# Side-chain substitutions in a minibinder against a coatomer beta appendage domain

The target is a eukaryotic coatomer beta subunit appendage platform domain-containing protein.

Target sequence: MGDLKLVERPQNYTLAPESSKQIKANIKVSSTETGVIFGNIVYETSNVLERTVVVLNDIHIDIMDYISPAVCSDTAFRTMWAEFEWENKVAVNTVIQDEKEFLNHIIKSINMKCLTAPSALDGECGFLAANLYAKSIFGEDALVNLSIEKQADGKLSGYIRIRSKTQGIALSLGDKITLKQKGGR

Starting binder: EEELLKRANFNGSKEEREDFIEDLFGMLATSLDSSKKRELLKLYKSYDGSDAKEMADRMIKIAFQ

Predicted complex (target, then binder):
Amino acid sequence: MGDLKLVERPQNYTLAPESSKQIKANIKVSSTETGVIFGNIVYETSNVLERTVVVLNDIHIDIMDYISPAVCSDTAFRTMWAEFEWENKVAVNTVIQDEKEFLNHIIKSINMKCLTAPSALDGECGFLAANLYAKSIFGEDALVNLSIEKQADGKLSGYIRIRSKTQGIALSLGDKITLKQKGGR
Amino acid sequence: EEELLKRANFNGSKEEREDFIEDLFGMLATSLDSSKKRELLKLYKSYDGSDAKEMADRMIKIAFQ
């Protein structure tokens, strides 16, 4: 939809009874957008004047399809952190009670690379902070700073901050983190 | 370290000053061992929203000592 474009023209196919055909299509993306792809199959049988339309299930494109783990220096990360105008701040809300388990869950959920050295990830003091980094397919930087503290009752609290030059990346990544952090999903 | 203060709003509302100190704390803590993290955390928790520049300077001093 929006900036998503089908590369190939739709083609017509004739299938024998009880046969099947797999069709592949390419989509071109011109910007970092989320969206939904819709499709229909229109077919005719031995009754040439009659058409049947089958509405296909939607295909959803989200932010995780556009970003990949990447590496940058601590200096580069901090420079971008200070310069980027768009921030989304998500309060920690999770059933996970172990700081390192939570961090690993987040890393696996959002296609980002943890830049923080293992020596700085010691959770024995009841507090953990980490920097996560990714780039989009268009070269856009996504920055996350996670800080969590174990409370007296054993639950984790804290904040996950997201920064980007692109408001859409900051908002979409924040939405994904909000859903994924809860644990069990 | 000078870059970390670039976004500072030392003359903002109490909420804005507290948010900046929180942001600074999270960023500094990513490079510290356990003993320095404890020291920084204790200082951070003492912040009452007053002189944010003084607090930021103290936090940076701990992180880079």

All structures and binding effects described here come from computation, not measurement.

## Helix 2 and the amino-terminal end

The first mutant changes binder glutamate 22 to glutamine, phenylalanine 25 to leucine and serine 31 to threonine, and is predicted to bind more avidly than the starting design. Gln22 trades salt bridges with target Lys89 and Arg161 for hydrogen bonds to target Ser147 and Arg161. Leu25 keeps the packing on target Phe127, which binder Leu41 now joins, while Thr31 loses a hydrogen bond to target Arg78. No single substitution can be credited, and all three pass into the parent, the best design so far.

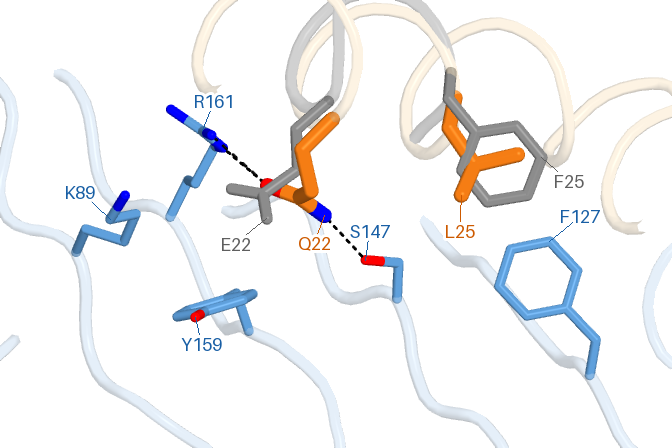
Glutamate 22 to glutamine and phenylalanine 25 to leucine near target Lys89, Phe127 and Arg161, with old side chains gray, new ones orange and target residues blue. Only one of the repeated predictions is pictured each time, with dashes for its possible hydrogen bonds; the description keeps to bonds found in a majority of the models.

With lysine 6 to glycine, arginine 7 to glutamine and arginine 38 to lysine, predicted binding stays put. Packing on target Ala82 and Cys125 fades, and position 7 loses a hydrogen bond to the target Phe84 backbone. Relief of repulsion from target Arg163 may compensate. The parent is kept.

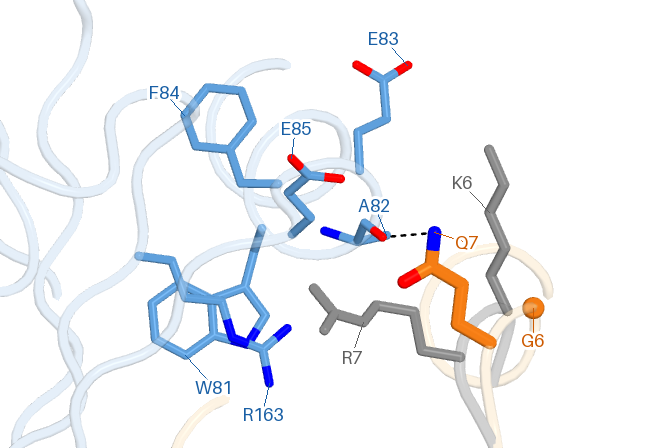
Arginine 7 to glutamine and lysine 6 to glycine beside target Ala82, Phe84 and Arg163.

## Helices 3 and 4 and the central contacts

Our calculations indicate that phenylalanine 64 to tyrosine, in helix 4, is neutral toward complex formation. The hydroxyl lets a residue with no lasting target contact hydrogen-bond to target Arg78, but brings no clear gain and is not retained.

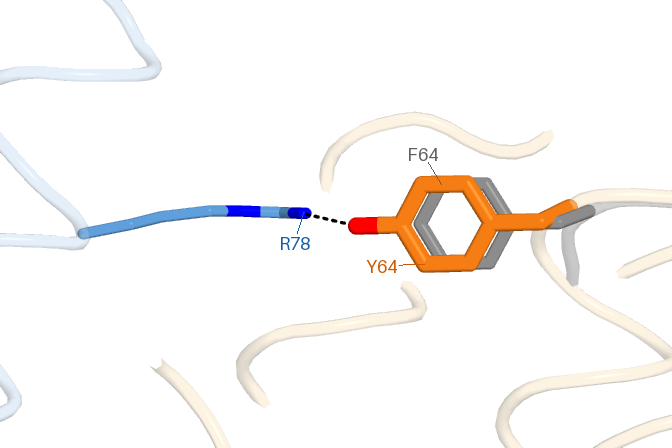
Phenylalanine 64 to tyrosine beside target Arg78.

The mutant with aspartate 23 to tyrosine, serine 34 to valine and lysine 37 to leucine is predicted to bind less avidly than the parent. Tyr23 packs on target Trp81 but gives up a hydrogen bond to it and a salt bridge with target Arg163. Leu37 cannot donate the lysine's hydrogen bond to the target Ala120 backbone, and Val34 only grazes the target. The lost polar contacts may explain the rejection.

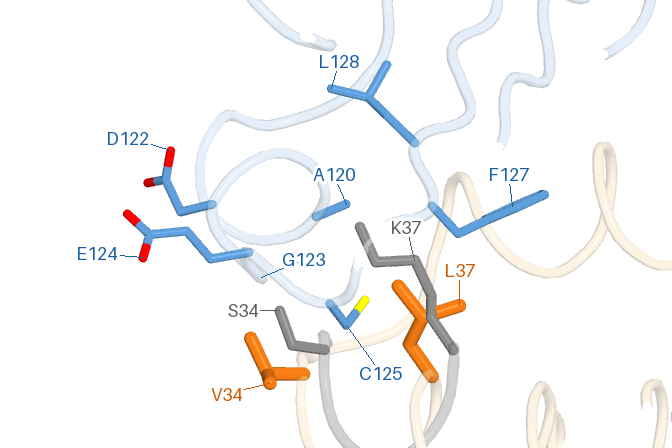
Lysine 37 to leucine and serine 34 to valine near target Ala120, Asp122 and Cys125.

For threonine 30 to tyrosine, in helix 2, computed binding goes down. The ring keeps the packing on target Ala129, Ala130 and Asn131 and reaches target Asp74 and Arg78, but binder Gln22 loses its hydrogen bond to target Ser147. A bulky ring may shift the helix on the target's strands, and threonine stays.

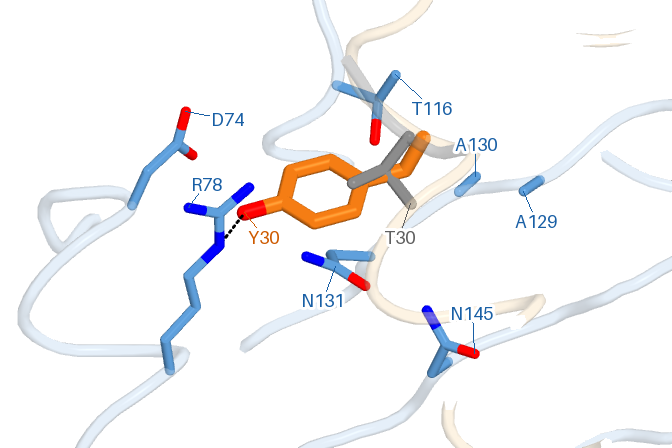
Threonine 30 to tyrosine among target Asp74, Arg78, Ala129 and Asn131.

Calculations indicate that glutamate 3 to glutamine, aspartate 33 to glutamine and lysine 37 to aspartate together strongly disfavor the complex. Positions 3 and 33 are marginal contacts before and after. The short, acidic Asp37 loses the hydrogen bond to target Ala120 and the packing on target Cys125 and Phe127, making it the likeliest cause. The set is discarded.

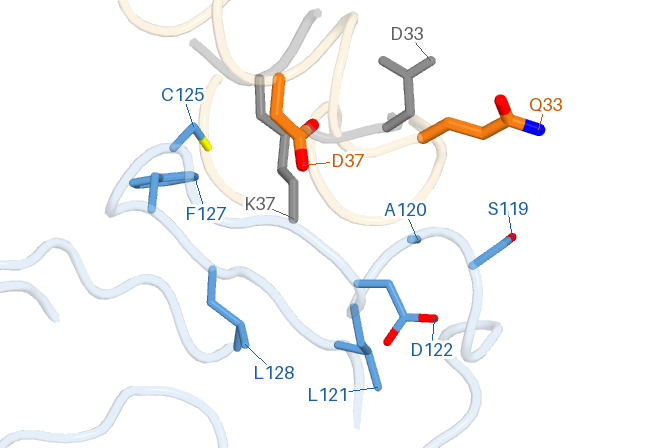
Lysine 37 to aspartate and aspartate 33 to glutamine near target Ser119, Ala120 and Cys125.

The mutant combining glutamine 22 to tyrosine, methionine 27 to threonine and threonine 30 to histidine is expected to bind far less avidly than the parent. Met27 lay against target Phe77, Trp81 and Asn145, a patch the shorter threonine hardly reaches. Tyr22 adds packing but loses the hydrogen bond to target Arg161, and His30 leaves target Ala129 and Ala130 for polar partners. The new contacts apparently cannot replace the old, and the parent stands.

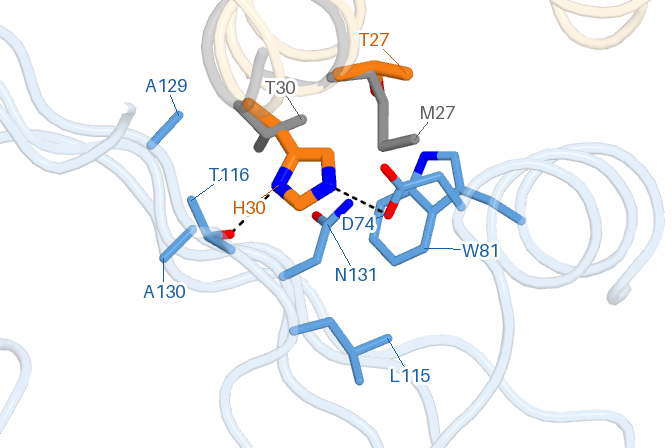
Threonine 30 to histidine and methionine 27 to threonine near target Asp74, Trp81, Thr116 and Asn131.

With leucine 25 to phenylalanine, threonine 30 to glutamine and leucine 41 to isoleucine, modelled binding holds steady. Positions 25 and 41 still cover target Phe127. The flexible Gln30 preserves the threonine's packing and hydrogen-bonds to target Thr116, although binder Gln22 and Ala29 each lose a contact. None of the three is adopted.

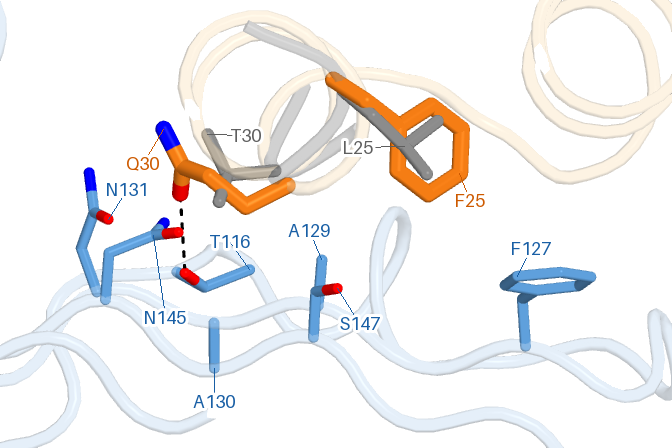
Threonine 30 to glutamine and leucine 25 to phenylalanine near target Thr116, Phe127 and Asn131.

Calculations indicate that glutamate 1 to proline, aspartate 23 to serine and lysine 37 to glutamine together favor complex formation. Position 1 remains off the interface. Ser23 gives up its polar links to target Trp81 and Arg163 but removes a negative charge near target Glu87. Gln37 packs less than lysine yet keeps the hydrogen bond to the target Ala120 backbone, and binder Thr31 gains one to target Arg78. The contributions cannot be separated, and this mutant becomes the parent.

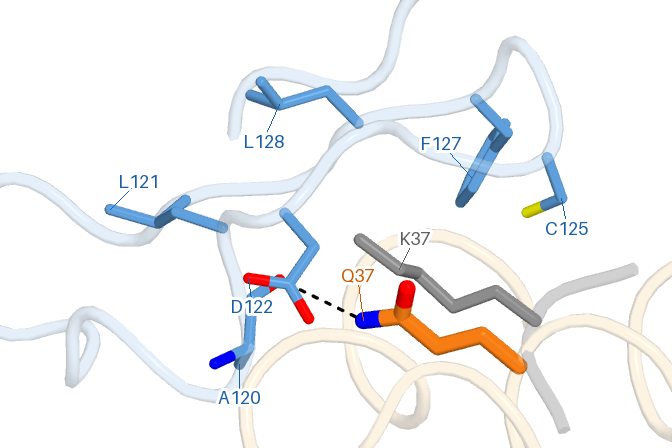
Lysine 37 to glutamine beside target Ala120, Cys125 and Phe127.

The mutant with arginine 7 to tryptophan, methionine 27 to asparagine and phenylalanine 64 to tyrosine is predicted to bind much less avidly than the parent. Trp7 loses hydrogen bonds to the target backbone at Ala82 and Glu83. The polar Asn27 abandons the packing on target Phe77, Trp81 and Asn145. Tyr64 again bonds to target Arg78 and was neutral alone, so the other two are the probable causes. All are dropped.

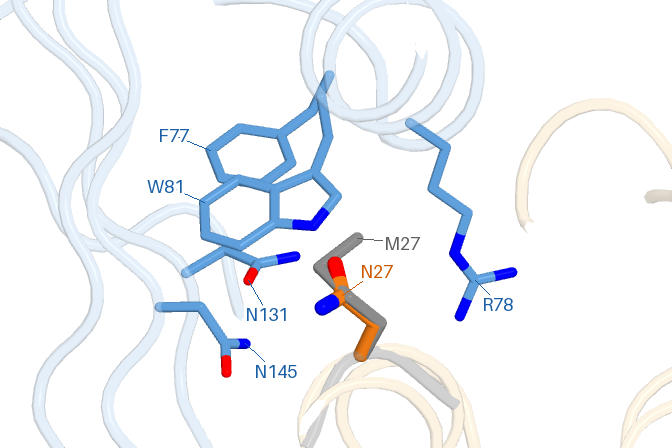
Methionine 27 to asparagine near target Phe77, Arg78, Trp81 and Asn145.

## Helix 3 and the charged edge of helix 2

For leucine 41 to tyrosine, predicted binding is essentially unchanged. The ring keeps contact with target Phe127, extends to target Cys125 and hydrogen-bonds to target Glu149. The site appears to have room for a larger residue without rewarding it, so leucine remains.

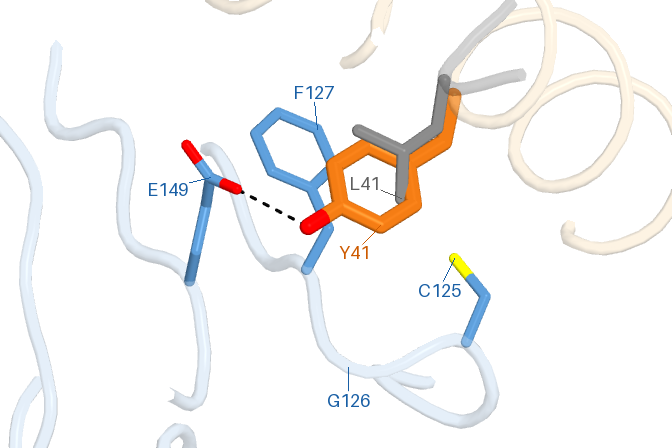
Leucine 41 to tyrosine beside target Cys125, Phe127 and Glu149.

Our calculations indicate that leucine 25 to phenylalanine, leucine 32 to tyrosine and serine 34 to phenylalanine strongly disfavor the complex. Phe25 packs as before and was tolerated earlier. Tyr32 and Phe34 replace glancing contacts with packing around target Ala120, while the hydrogen bonds of binder Thr31 and Gln37 disappear. The two rings may crowd this region, and the mutant is rejected.

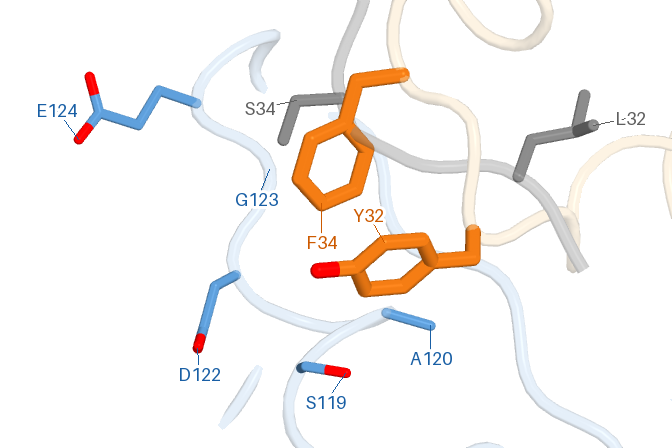
Serine 34 to phenylalanine and leucine 32 to tyrosine near target Ala120, Asp122 and Gly123.

The mutant carrying glutamate 3 to leucine, aspartate 19 to asparagine and leucine 41 to glycine is expected to bind far less avidly than the parent. Leu3 swaps a hydrogen bond to target Thr79 for packing. Asn19 reduces the salt bridges with target Lys89 and Arg161 to neutral hydrogen bonds. Gly41 has no side chain to cover target Phe127, and binder Lys45 loses its salt bridge with target Glu149. Any of these could contribute, and the parent is kept.

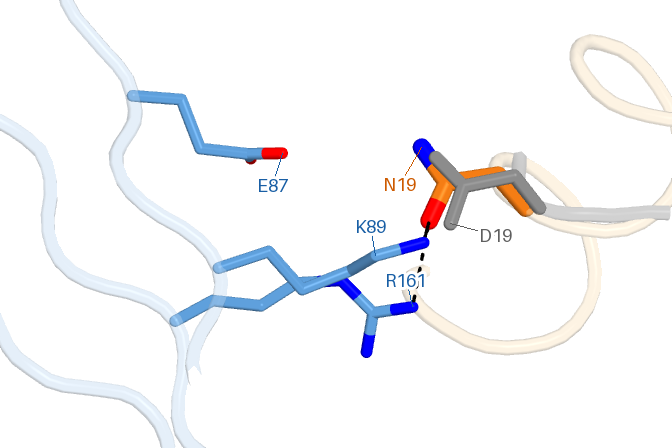
Aspartate 19 to asparagine among target Glu87, Lys89 and Arg161.

With aspartate 19 to tyrosine alone, computed binding falls. Tyrosine hydrogen-bonds to target Glu87 and Arg161, but both salt bridges vanish, as does the bond from binder Gln22 to target Ser147. A negative charge seems to suit target Lys89 and Arg161 despite the nearby Glu87, so aspartate stays.

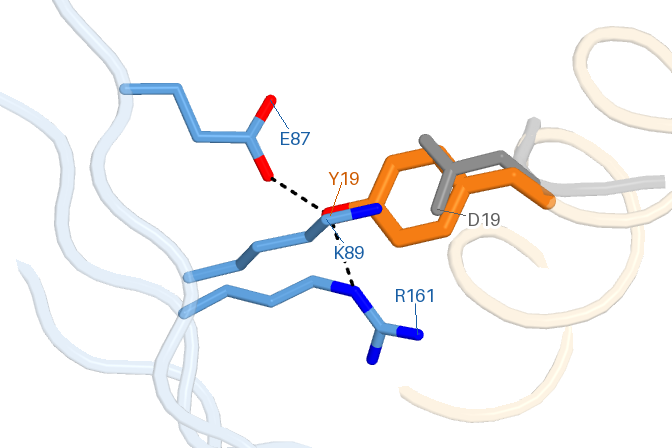
Aspartate 19 to tyrosine among target Glu87, Lys89 and Arg161.

## Helix 4 and the polar rim

Calculations indicate that isoleucine 60 to methionine favors complex formation. Neither residue makes a lasting target contact, so direct interactions do not explain the gain. Binder Glu3 newly packs on target Arg78 and hydrogen-bonds to the target Thr79 backbone, perhaps through repacking within the binder. Met60 joins the parent.

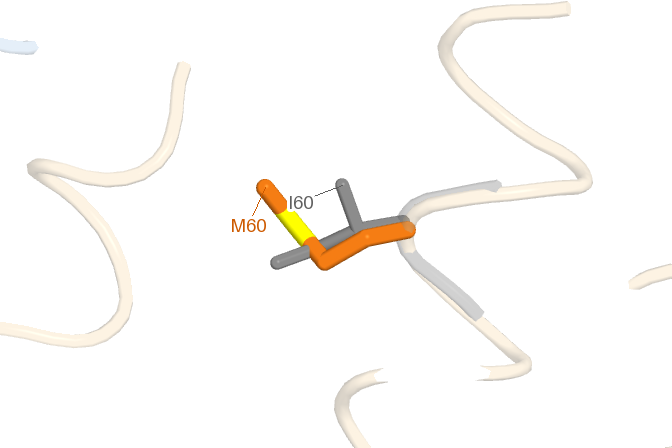
Isoleucine 60 to methionine, with no target residue close enough to be drawn.

On this background, the phenylalanine 64 to tyrosine mutant is expected to bind about as well as the parent. Packing on target Arg78 becomes a hydrogen bond, and the backbone at binder Met27 and Leu28 also bonds to that arginine. Binder Glu3 loses its new contacts, possibly cancelling the benefit, and phenylalanine is retained.

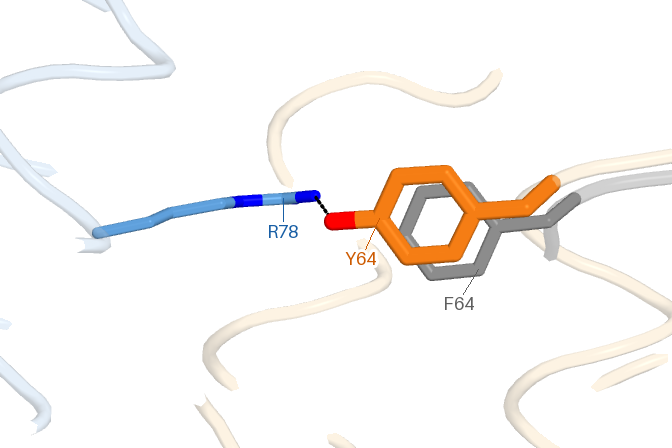
Phenylalanine 64 to tyrosine next to target Arg78.

With serine 23 to aspartate, serine 34 to asparagine and arginine 38 to lysine, predicted binding stays level. Asp23 recovers its links to target Trp81 and Arg163, along with the repulsion from target Glu87. Asn34 moves a hydrogen bond from target Asp122 to Glu124, and Lys38 still packs on target Cys125. The parent is unchanged, though serine 23 does not appear essential.

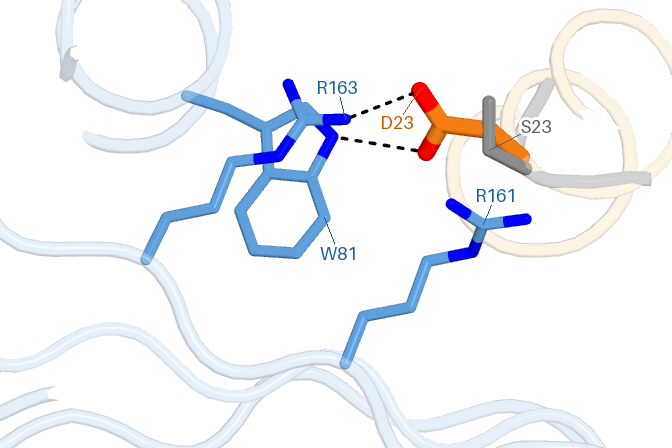
Serine 23 to aspartate near target Trp81, Arg161 and Arg163.

## Requirements of the interface

The best design carries Pro1, Gln22, Ser23, Leu25, Thr31, Gln37 and Met60. It has a confidently modelled interface and is predicted to bind far better than the starting design.

Final binder: PEELLKRANFNGSKEEREDFIQSLLGMLATTLDSSKQRELLKLYKSYDGSDAKEMADRMMKIAFQ

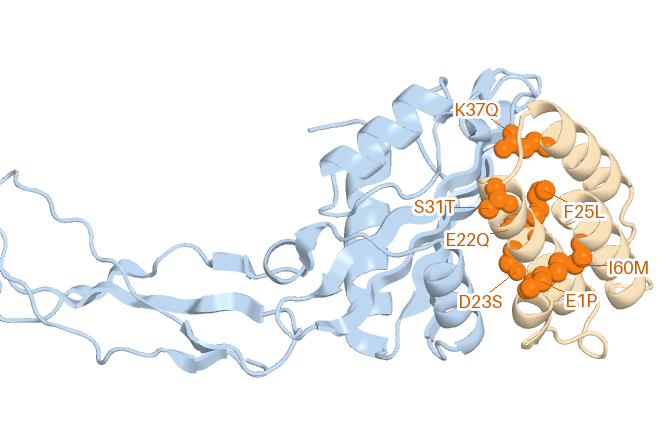
The final complex, with the target pale blue, the binder pale orange and side chains that differ from the start as orange spheres.

The predictions favor an interface built on binder helix 2. It has an acidic residue at position 19 for target Lys89 and Arg161, a hydrogen-bonding glutamine at 22, and a long hydrophobic side chain at 27 against target Phe77 and Trp81. Position 30 suits threonine or glutamine over target Ala129 to Asn131. Leucine or a similarly hydrophobic residue at binder positions 25 and 41 covers target Phe127, and position 37 suits a long hydrogen-bond donor that reaches the target Ala120 backbone. Methionine at binder position 60 appears to help indirectly.

Tyrosine at binder position 19 or 30 lowers predicted binding on its own. Predictions for combined substitutions also argue against short polar residues at 27, leucine or aspartate at 37, paired aromatics at 32 and 34, and glycine at 41. Extra hydrogen bonds from tyrosine at 41 or 64 bring no predicted advantage, so the calculations favor preserving the central packing and polar anchors over simply adding contacts.